Nanobody substitutions against a DUF3892 protein

The target is a DUF3892 domain-containing protein from Nitrososphaerota.

Target sequence: MEEYEITCVKQDFFGNITHVEVNGKELRSETIVHWLRIKKYSFYTYKEDNKVYIYPKKNWLSGWFLTTDPYSDQANNLEFLCKC

Starting nanobody binder, numbered sequentially along the chain: QVQLVETGGGLVQAGGSLRLSCATSGFTVSSYDMGWYRQAPGKERELVASILSYGSTYYADSVKGRFTISRDNAKNTISLEMNSLKPDDTAVYYCNIEPDIDNEVDNWGQGTQVTVSS

Computed backbone of the complex, before any changes:
């Protein structure tokens, strides 16, 4: 399974991740969630120089989102990435 | 040119079965990841099932155990066998190539209507 790095993110007014950058291309977060759910690709990033994988998680109110911690109820824990 | 034509929809009673077919041309179906999607009125299009080029399959939780995606390389088709149908399965069903990181694909056909009555 091919792995790709998420290098930066875009957020809406509420802090939700709406877009990410992969290989210099801007992609919607929903597209990343889709690929993760069907297990087509893996995605990772770096937090304080440590490689961390990205997981899809469902919030019953807001739907699917991206997280580095699938066992946490916190949304949008990718905010440590540089903004595109 | 890439073409996808969905067939096999219809009206069935709850608990019934249907088999959808996706006739494809302009590409070799076994070389691509393929998916079935559905859209009910007033809702967003949602993924139902996928079959990856190497044979791995995925199913949405709402259809797991009831639906089966398959591929026929000789006919260049993919199919969705739908069993134990529920009224909530009522939608227009579409097949498509799954997008990849290097290429976006937006080749939606007209779809095929599935209506499940109680």
């Amino acid at each position: 399974m091919e792995e790709y790095e998420i290098t930066c993110v875009k957020q809406d007014f509420f802090g939700n991740i709406t877009h990410v950058e992969v290989n210099g291309k801007e992609l919607r977060s929903e597209t990343i969630v889709h690929w993760l759910r069907i297990k087509k690709y893996s995605f990772y990033t770096y937090k304080e120089d440590n490689k961390v994988y990205i997981y899809p998680k469902k919030n019953w109110l807001s739907g699917w989102f991206l997280t580095t911690d699938p066992y946490s109820d916190q949304a949008n824990n990718l905010e440590f990435l540089c903004k595109c | 040119q890439v073409q996808l034509v969905e067939t096999g929809g219809g009206l069935v009673q709850a608990g019934g079965s249907l088999r959808l077919s996706c006739a494809t041309s302009g590409f070799t179906v076994s070389s691509y990841d393929m998916g079935w999607y559905r859209q009910a009125p007033g809702k967003e299009r949602e993924l139902v099932a996928s079959i990856l080029s190497y044979g791995s399959t995925y199913y949405a939780d709402s259809v797991k155990g009831r639906f089966t995606i398959s591929r026929d390389n000789a006919k260049n088709t993919i199919s969705l066998e739908m069993n134990s149908l529920k009224p909530d399965d009522t939608a227009v069903y579409y097949c498509n190539i799954e997008p990849d990181i290097d290429n976006e694909v937006d080749n939606w056909g007209q779809g095929t209507q599935v209506t499940v009555s109680s």

Every structure and binding outcome here is a computed prediction, with no affinity measurement behind it.

1. Q: What does p.Leu52Tyr + p.Tyr58Arg + p.Asp100Pro do to the starting binder? A: It is predicted to be very damaging, and the model cannot place the variant reliably. In the starting design, Tyr58 in CDR2 hydrogen-bonds to target Arg37 and rests against it and Ile38, while binder Leu52 and Asp100 only graze the target. An arginine facing Arg37 could be repelled, though any of the three substitutions may contribute. The start remains the running best.

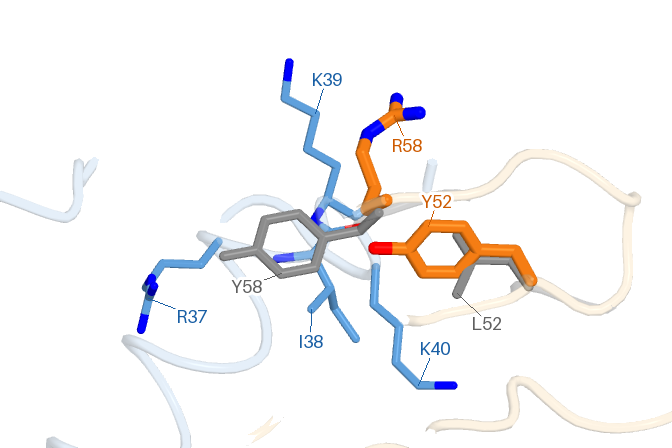
p.Tyr58Arg and p.Leu52Tyr near target Arg37 and Ile38, with old side chains gray, new ones orange and target residues blue. Throughout, dashed lines are the polar contacts of just the one model drawn; some don't hold up in repeat predictions, and the text doesn't count them.

2. Q: How does p.Glu98Met + p.Ile101Met fare in CDR3? A: It comes out behind in the prediction and is dropped. Binder Glu98 hydrogen-bonds to target His34, and binder Ile101 sits in a hydrophobic pocket formed by the target's Tyr4, Val22, Trp35, Tyr41 and Phe43. Methionine suits such a pocket but is a poor replacement for a hydrogen-bonding carboxylate, so position 98 is the likelier problem. No dependable pose emerges to check this.

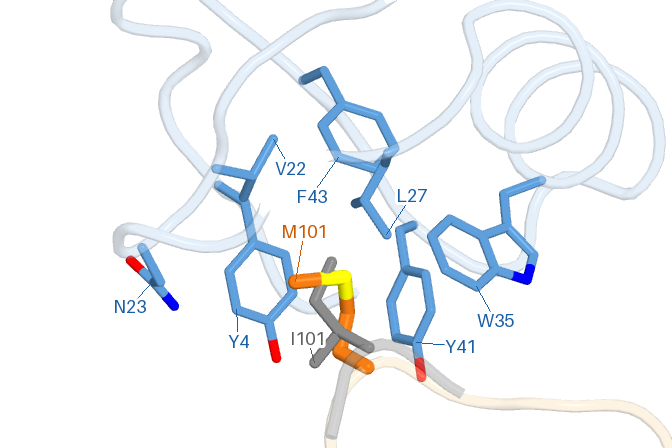
p.Ile101Met among target Tyr4, Val22, Trp35, Tyr41 and Phe43.

3. Q: And p.Tyr58Leu + p.Ile101Met? A: This pair is expected to help and becomes the running best. Met101 keeps the pocket contacts, reaches target Leu27 and adds a backbone hydrogen bond to target Lys25, perhaps because a longer, flexible chain fits more deeply. Leu58 still leans on target Arg37 but gives up the hydrogen bond and the contact with Ile38, which binder Leu52 now covers. Binder Glu44 and Asp61 gain salt bridges to target Arg28 and Lys58, respectively. Neither substitution can claim sole credit.

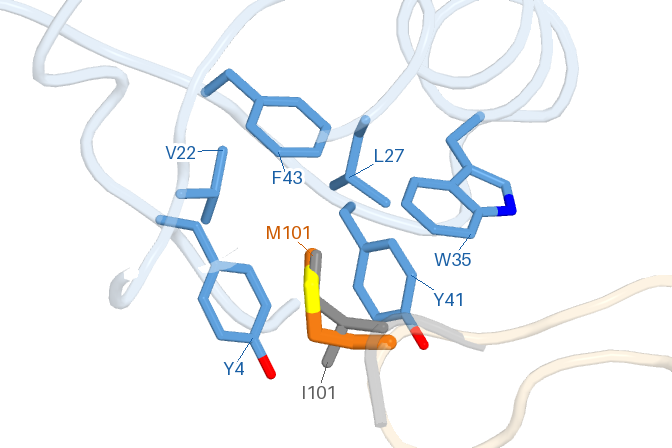
p.Ile101Met with target Tyr4, Val22, Leu27, Trp35, Tyr41 and Phe43.

4. Q: What follows from p.Ser50Thr + p.Leu52Asp + p.Leu58Ile, all in CDR2? A: The variant is less likely to bind, by the model, and is set aside. Asp52 loses leucine's contact with target Ile38, plausibly because a charge suits that greasy neighbor poorly. Ile58 trades target Arg37 for Ile38, which Thr50 only brushes. The binder's Glu44 and Asp61 salt bridges disappear, as does the packing of its Glu98 against target His34.

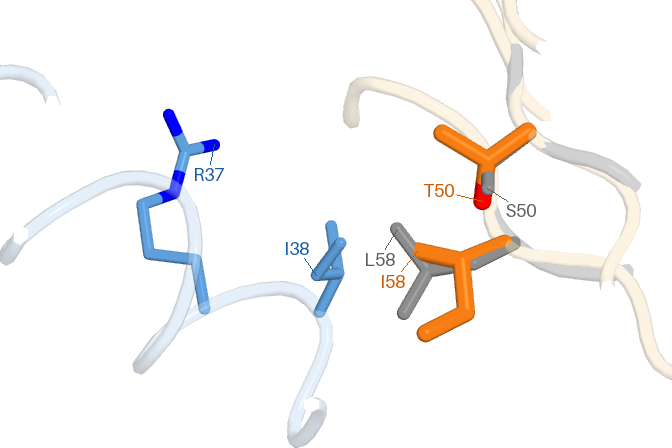
p.Leu58Ile and p.Ser50Thr beside target Arg37 and Ile38.

5. Q: How does p.Leu58Trp + p.Asp102Glu compare with the running best? A: It is far inferior by the score and is not kept. Binder Leu58 lies against target Arg37, while Asp102 in CDR3 has no lasting partner. One substitution adds a large ring and the other lengthens an acid, but with no trustworthy pose, the contacts do not explain the loss.

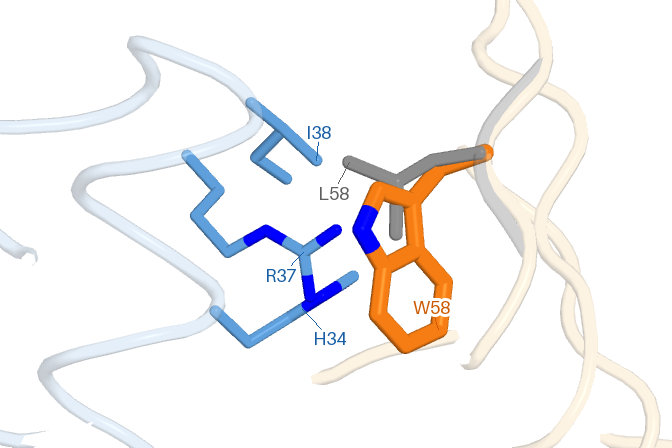
p.Leu58Trp near target His34, Arg37 and Ile38.

6. Q: What is the effect of p.Asp33Glu + p.Glu98Lys? A: It is expected to hurt badly, leaving the binder's placement uncertain and the running best unchanged. Asp33 in CDR1 forms a salt bridge with target Lys40, and binder Glu98 hydrogen-bonds to target His34. Glutamate keeps the charge at 33 but changes its reach, while lysine reverses the charge at 98. Either could upset a well-placed polar contact.

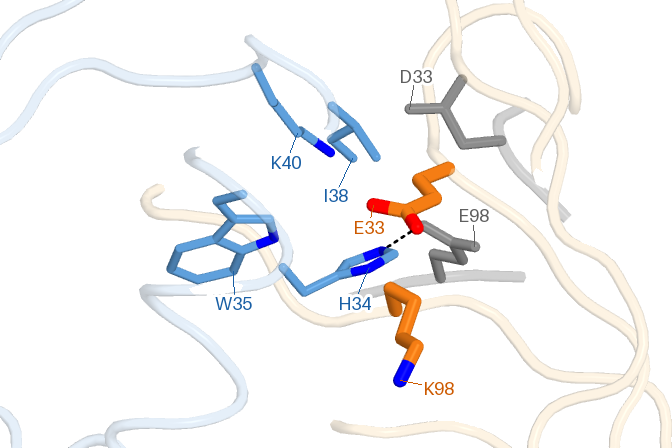
p.Asp33Glu and p.Glu98Lys with target His34, Ile38 and Lys40.

7. Q: Where does p.Pro99Gly + p.Asp100Asn + p.Glu104Tyr land? A: Far behind in the prediction, so it goes no further. The backbone of binder Pro99 hydrogen-bonds to target Trp35, whereas binder Asp100 and Glu104 make little or no contact. Glycine could still form that bond, but it may loosen a CDR3 loop that proline holds in shape. The modelled pose is too uncertain to tell.

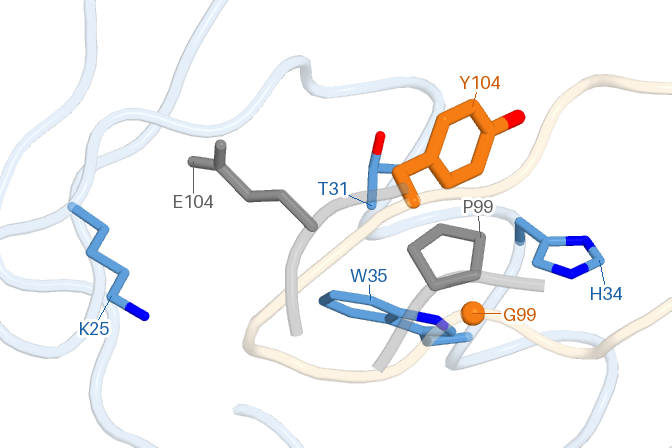
p.Pro99Gly and p.Glu104Tyr near target Lys25, Thr31, His34 and Trp35.

8. Q: What about p.Leu52Met + p.Leu58Gly? A: The model makes this variant much less likely to bind, finds no convincing arrangement for it, and the running best stands. The two CDR2 leucines cover the target's helical residues Ile38 and Arg37, respectively. Methionine preserves hydrophobic character, but glycine removes a side chain altogether, which probably leaves Arg37 without its packing partner.

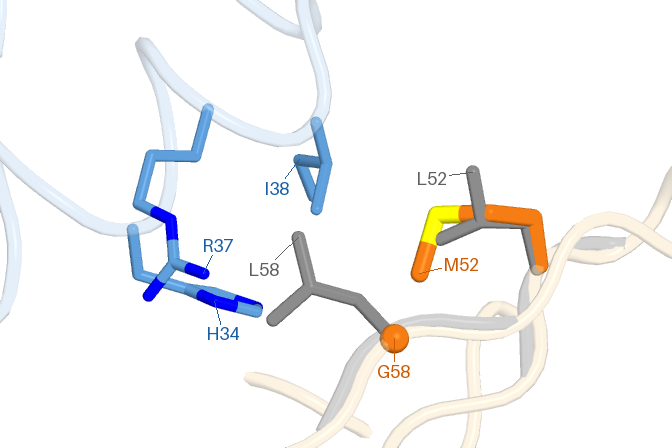
p.Leu58Gly and p.Leu52Met alongside target His34, Arg37 and Ile38.

9. Q: How is p.Ser50Arg + p.Asp100Ala judged? A: The pair is predicted to be severely damaging and is discarded. Binder Ser50 just skims target His34, and binder Asp100 lies at the edge of target Trp35, Lys40 and Tyr41. Arginine may crowd the first site, and alanine removes a negative charge near Lys40. Both ideas are tentative, since no reliable complex forms.

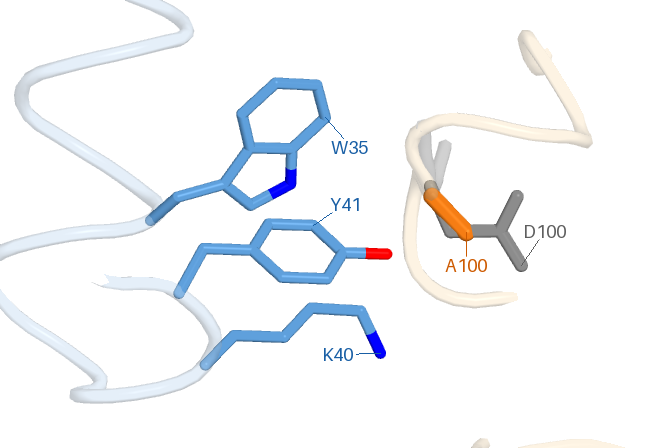
p.Asp100Ala near target Trp35, Lys40 and Tyr41.

10. Q: What happens with p.Leu58Tyr + p.Met101Leu + p.Glu104Asp? A: It is inferior by the score and is not adopted. Tyr58 recovers its hydrogen bond to target Arg37 and its contact with Ile38. Leu101, however, loses target Leu27, Phe43 and the backbone bond to Tyr41, suggesting that a shorter, branched side chain fills the pocket less well. Asp104 stays unpartnered, and the binder's Glu44 and Asp61 salt bridges are lost.

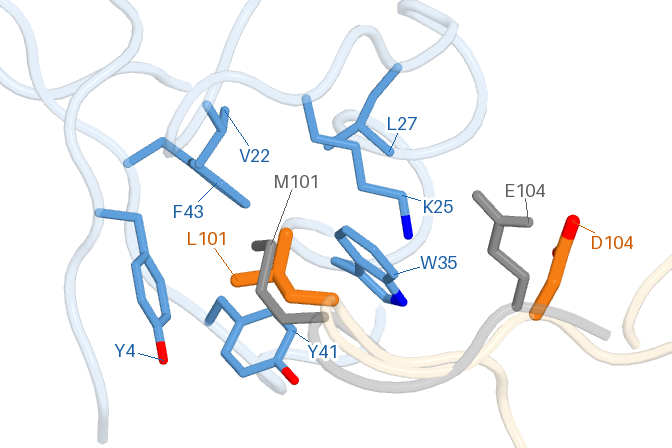
p.Met101Leu and p.Glu104Asp with target Lys25, Leu27, Tyr41 and Phe43.

11. Q: What does the model make of p.Glu98Leu + p.Glu104Pro? A: It expects them to hurt greatly, so neither carries forward. Leucine cannot supply binder Glu98's hydrogen bond to target His34, and proline at the uncontacted position 104 could distort CDR3. The pose is unresolved, but together with steps 2 and 6 this hints that glutamate matters at 98.

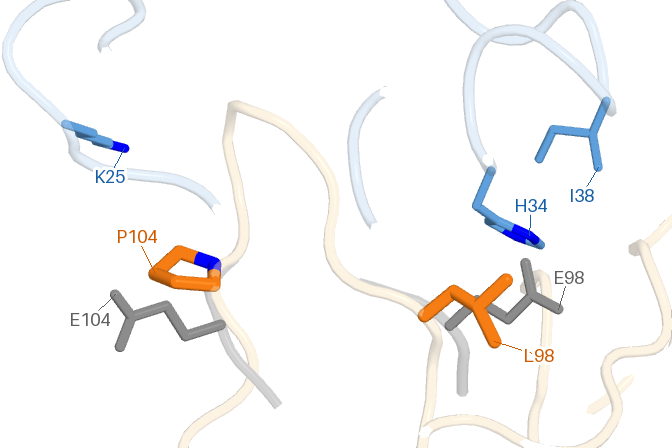
p.Glu98Leu and p.Glu104Pro near target Lys25, His34 and Ile38.

12. Q: How does p.Met101Leu + p.Glu104Asp + p.Val105Glu turn out? A: It comes out far behind in the prediction and is left out. Leu101 again misses target Leu27 and this time loses the backbone bond to Lys25. Asp104 gains a salt bridge to target Lys25, but Glu105 finds no partner, and binder Asp102 ends up near the like-charged target Glu2. Repulsion and a less filled pocket may outweigh the new bridge.

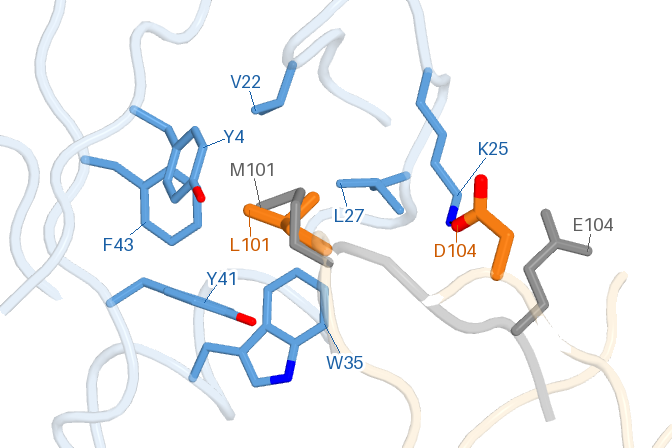
p.Met101Leu and p.Glu104Asp beside target Val22, Lys25, Leu27 and Trp35.

13. Q: What comes of p.Asp33Glu + p.Leu58Asn + p.Asp100Pro? A: Binding is much less likely, by the model, and the running best holds. The substitutions lengthen the binder acid paired with target Lys40, put a small polar group against target Arg37 and constrain the CDR3 backbone. Without a credible pose, their effects cannot be separated.

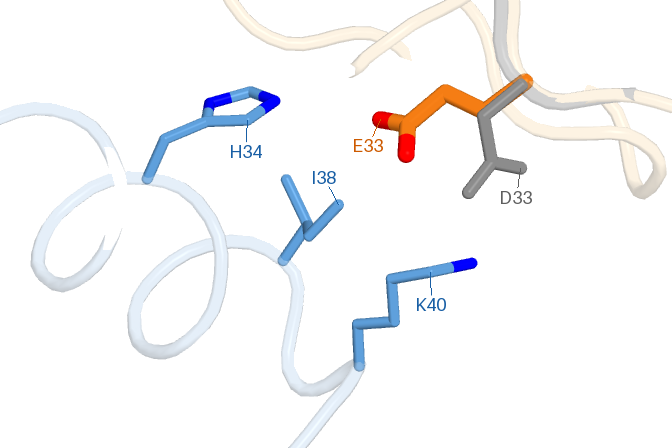
p.Asp33Glu near target His34, Ile38 and Lys40.

14. Q: How does the binder respond to p.Ser31Arg + p.Asp100Leu? A: The prediction puts it far behind, with no settled placement, and the pair is dropped. Ser31 in CDR1 has no regular contact, and binder Asp100 makes only glancing ones, so the contacts explain little. Adding a positive charge while removing a negative one may be unfavorable around target Lys40.

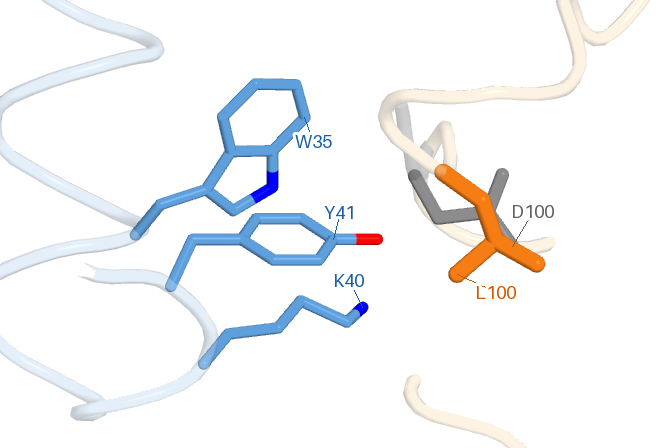
p.Asp100Leu beside target Trp35, Lys40 and Tyr41.

15. Q: And p.Asp100Glu + p.Glu104Leu? A: These are predicted to be tolerated, roughly tying with the running best, which stays in place. Glu100 keeps the negative charge and now lies against target Lys40, while Leu104 finds the hydrophobic target Leu27. Binder Pro99 also packs against target Trp35. The extra contacts bring no clear predicted gain.

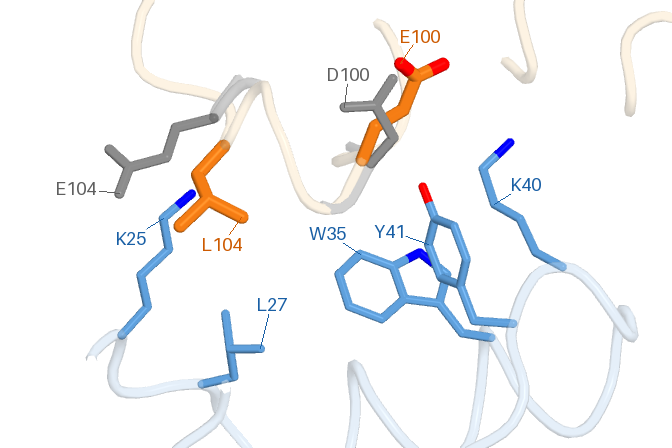
p.Asp100Glu and p.Glu104Leu with target Leu27, Trp35 and Lys40.

16. Q: What does p.Leu58Trp + p.Met101Phe + p.Asp102Glu do? A: It is predicted to be strongly advantageous and becomes the running best. Trp58 spans target Arg37 and Ile38 and hydrogen-bonds to the Arg37 backbone. Phe101 sits among target Tyr4, Val22, Leu27, Trp35 and Tyr41, though without methionine's Phe43 contact or backbone bonds, and Glu102 forms a salt bridge with target Lys25. The pose shifts: binder Pro99 meets target Thr31 and His34, and binder Glu104 meets Leu27, while the binder's Glu44 and Asp61 bridges and Leu52 contact go. Step 5 differs only in keeping Met101, so phenylalanine makes the difference in this combination, perhaps by seating a rigid ring in an aromatic pocket.

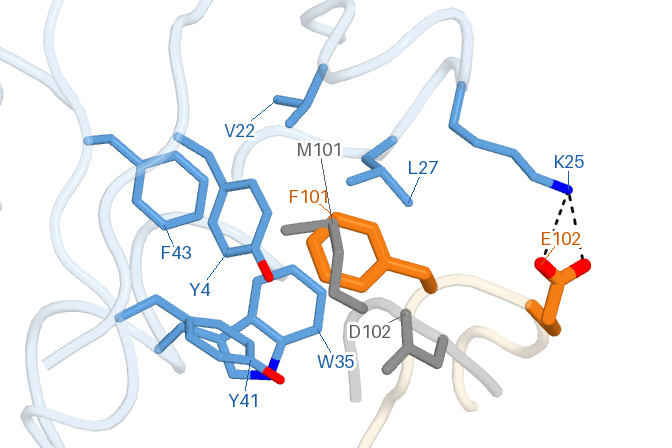
p.Met101Phe and p.Asp102Glu with target Tyr4, Val22, Lys25, Leu27, Trp35 and Tyr41.

17. Q: How does p.Ser50Phe + p.Trp58Asn + p.Glu104Phe compare? A: It is far inferior by the score, yields no dependable pose and is not retained. In the running best, binder Glu104 forms a salt bridge with target Arg28 and hydrogen-bonds to that residue's backbone and to Thr31. A phenyl ring can do none of this. Asn58 also gives up tryptophan's broad surface against target Arg37 and Ile38, and Phe50 may crowd Ile38.

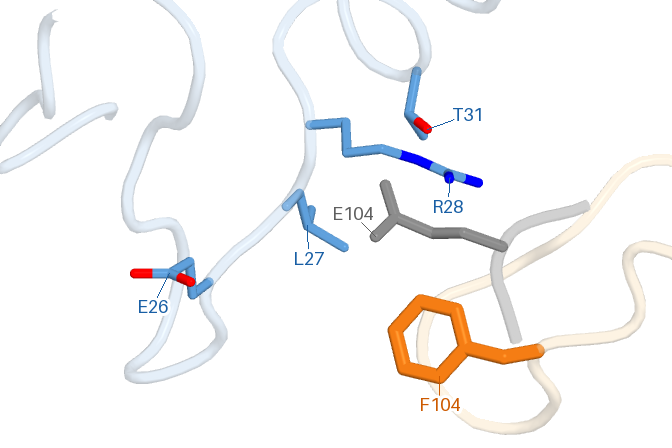
p.Glu104Phe near target Leu27, Arg28 and Thr31.

18. Q: What is the outcome of p.Asp100Gly + p.Phe101Thr? A: The pair is expected to hurt substantially, and the running best stays. Threonine is probably too small and polar for the target pocket that holds binder Phe101. Binder Asp100 only brushes target Trp35, but glycine there could slacken the loop. The model offers no firm pose to distinguish these explanations.

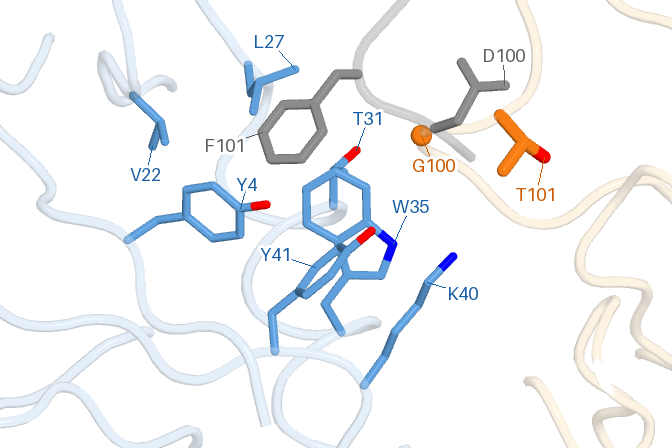
p.Phe101Thr and p.Asp100Gly among target Tyr4, Val22, Leu27, Trp35 and Tyr41.

19. Q: How does p.Asp33Tyr + p.Asp106Pro fare? A: It is predicted to be highly damaging and is not taken up. Binder Asp33 pairs with target Lys40, and Asp106 in CDR3 pairs with target Arg28. Neither replacement can form a salt bridge, which plausibly explains why the model no longer places the binder with confidence.

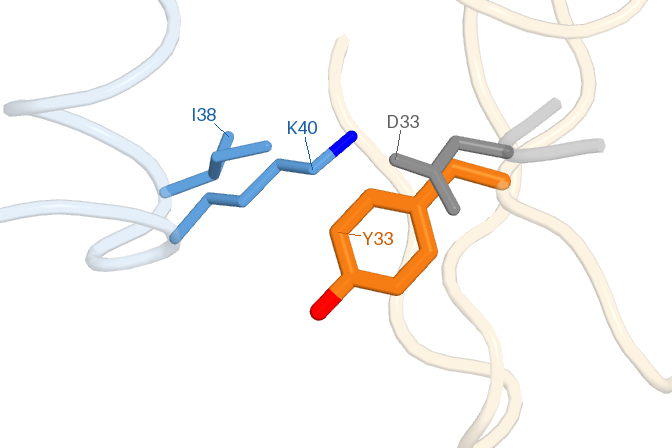
p.Asp33Tyr beside target Ile38 and Lys40.

The overall best is the design from step 16, which differs from the start by p.Tyr58Trp + p.Ile101Phe + p.Asp102Glu. It comes out far ahead of the start in the prediction, with moderate confidence in its modelled interface.

Final sequence: QVQLVETGGGLVQAGGSLRLSCATSGFTVSSYDMGWYRQAPGKERELVASILSYGSTWYADSVKGRFTISRDNAKNTISLEMNSLKPDDTAVYYCNIEPDFENEVDNWGQGTQVTVSS

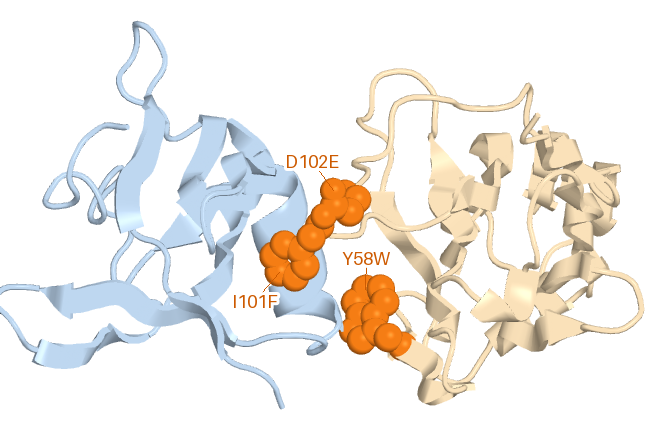
The whole final complex, with the target pale blue, the binder pale orange and the side chains that differ from the start as orange spheres.

What does this target want from a binder? The predictions favor a large hydrophobic side chain at binder position 101, in the target's pocket around Tyr4, Val22, Leu27, Trp35 and Tyr41. The best combination puts phenylalanine there and tryptophan at 58, over target Arg37 and Ile38. These choices belong together, since Trp58 and Glu102 fare poorly alongside Met101. Binder Pro99 and framework Leu47 add packing against target His34.

Around this core, the predictions favor acids on the binder: Asp33 for target Lys40, Glu98 for His34, Glu102 for Lys25, and Glu104 and Asp106 for Arg28, which the backbone of binder Val105 also engages. At binder position 100, only aspartate and glutamate appear in designs that hold up.

The predictions argue against small or polar residues at 101, glycine or asparagine at 58, added positive charge, new glycines or prolines in CDR3, and removing acids that have partners. These substitutions always come in groups, so each warning is an inference from the pattern across steps.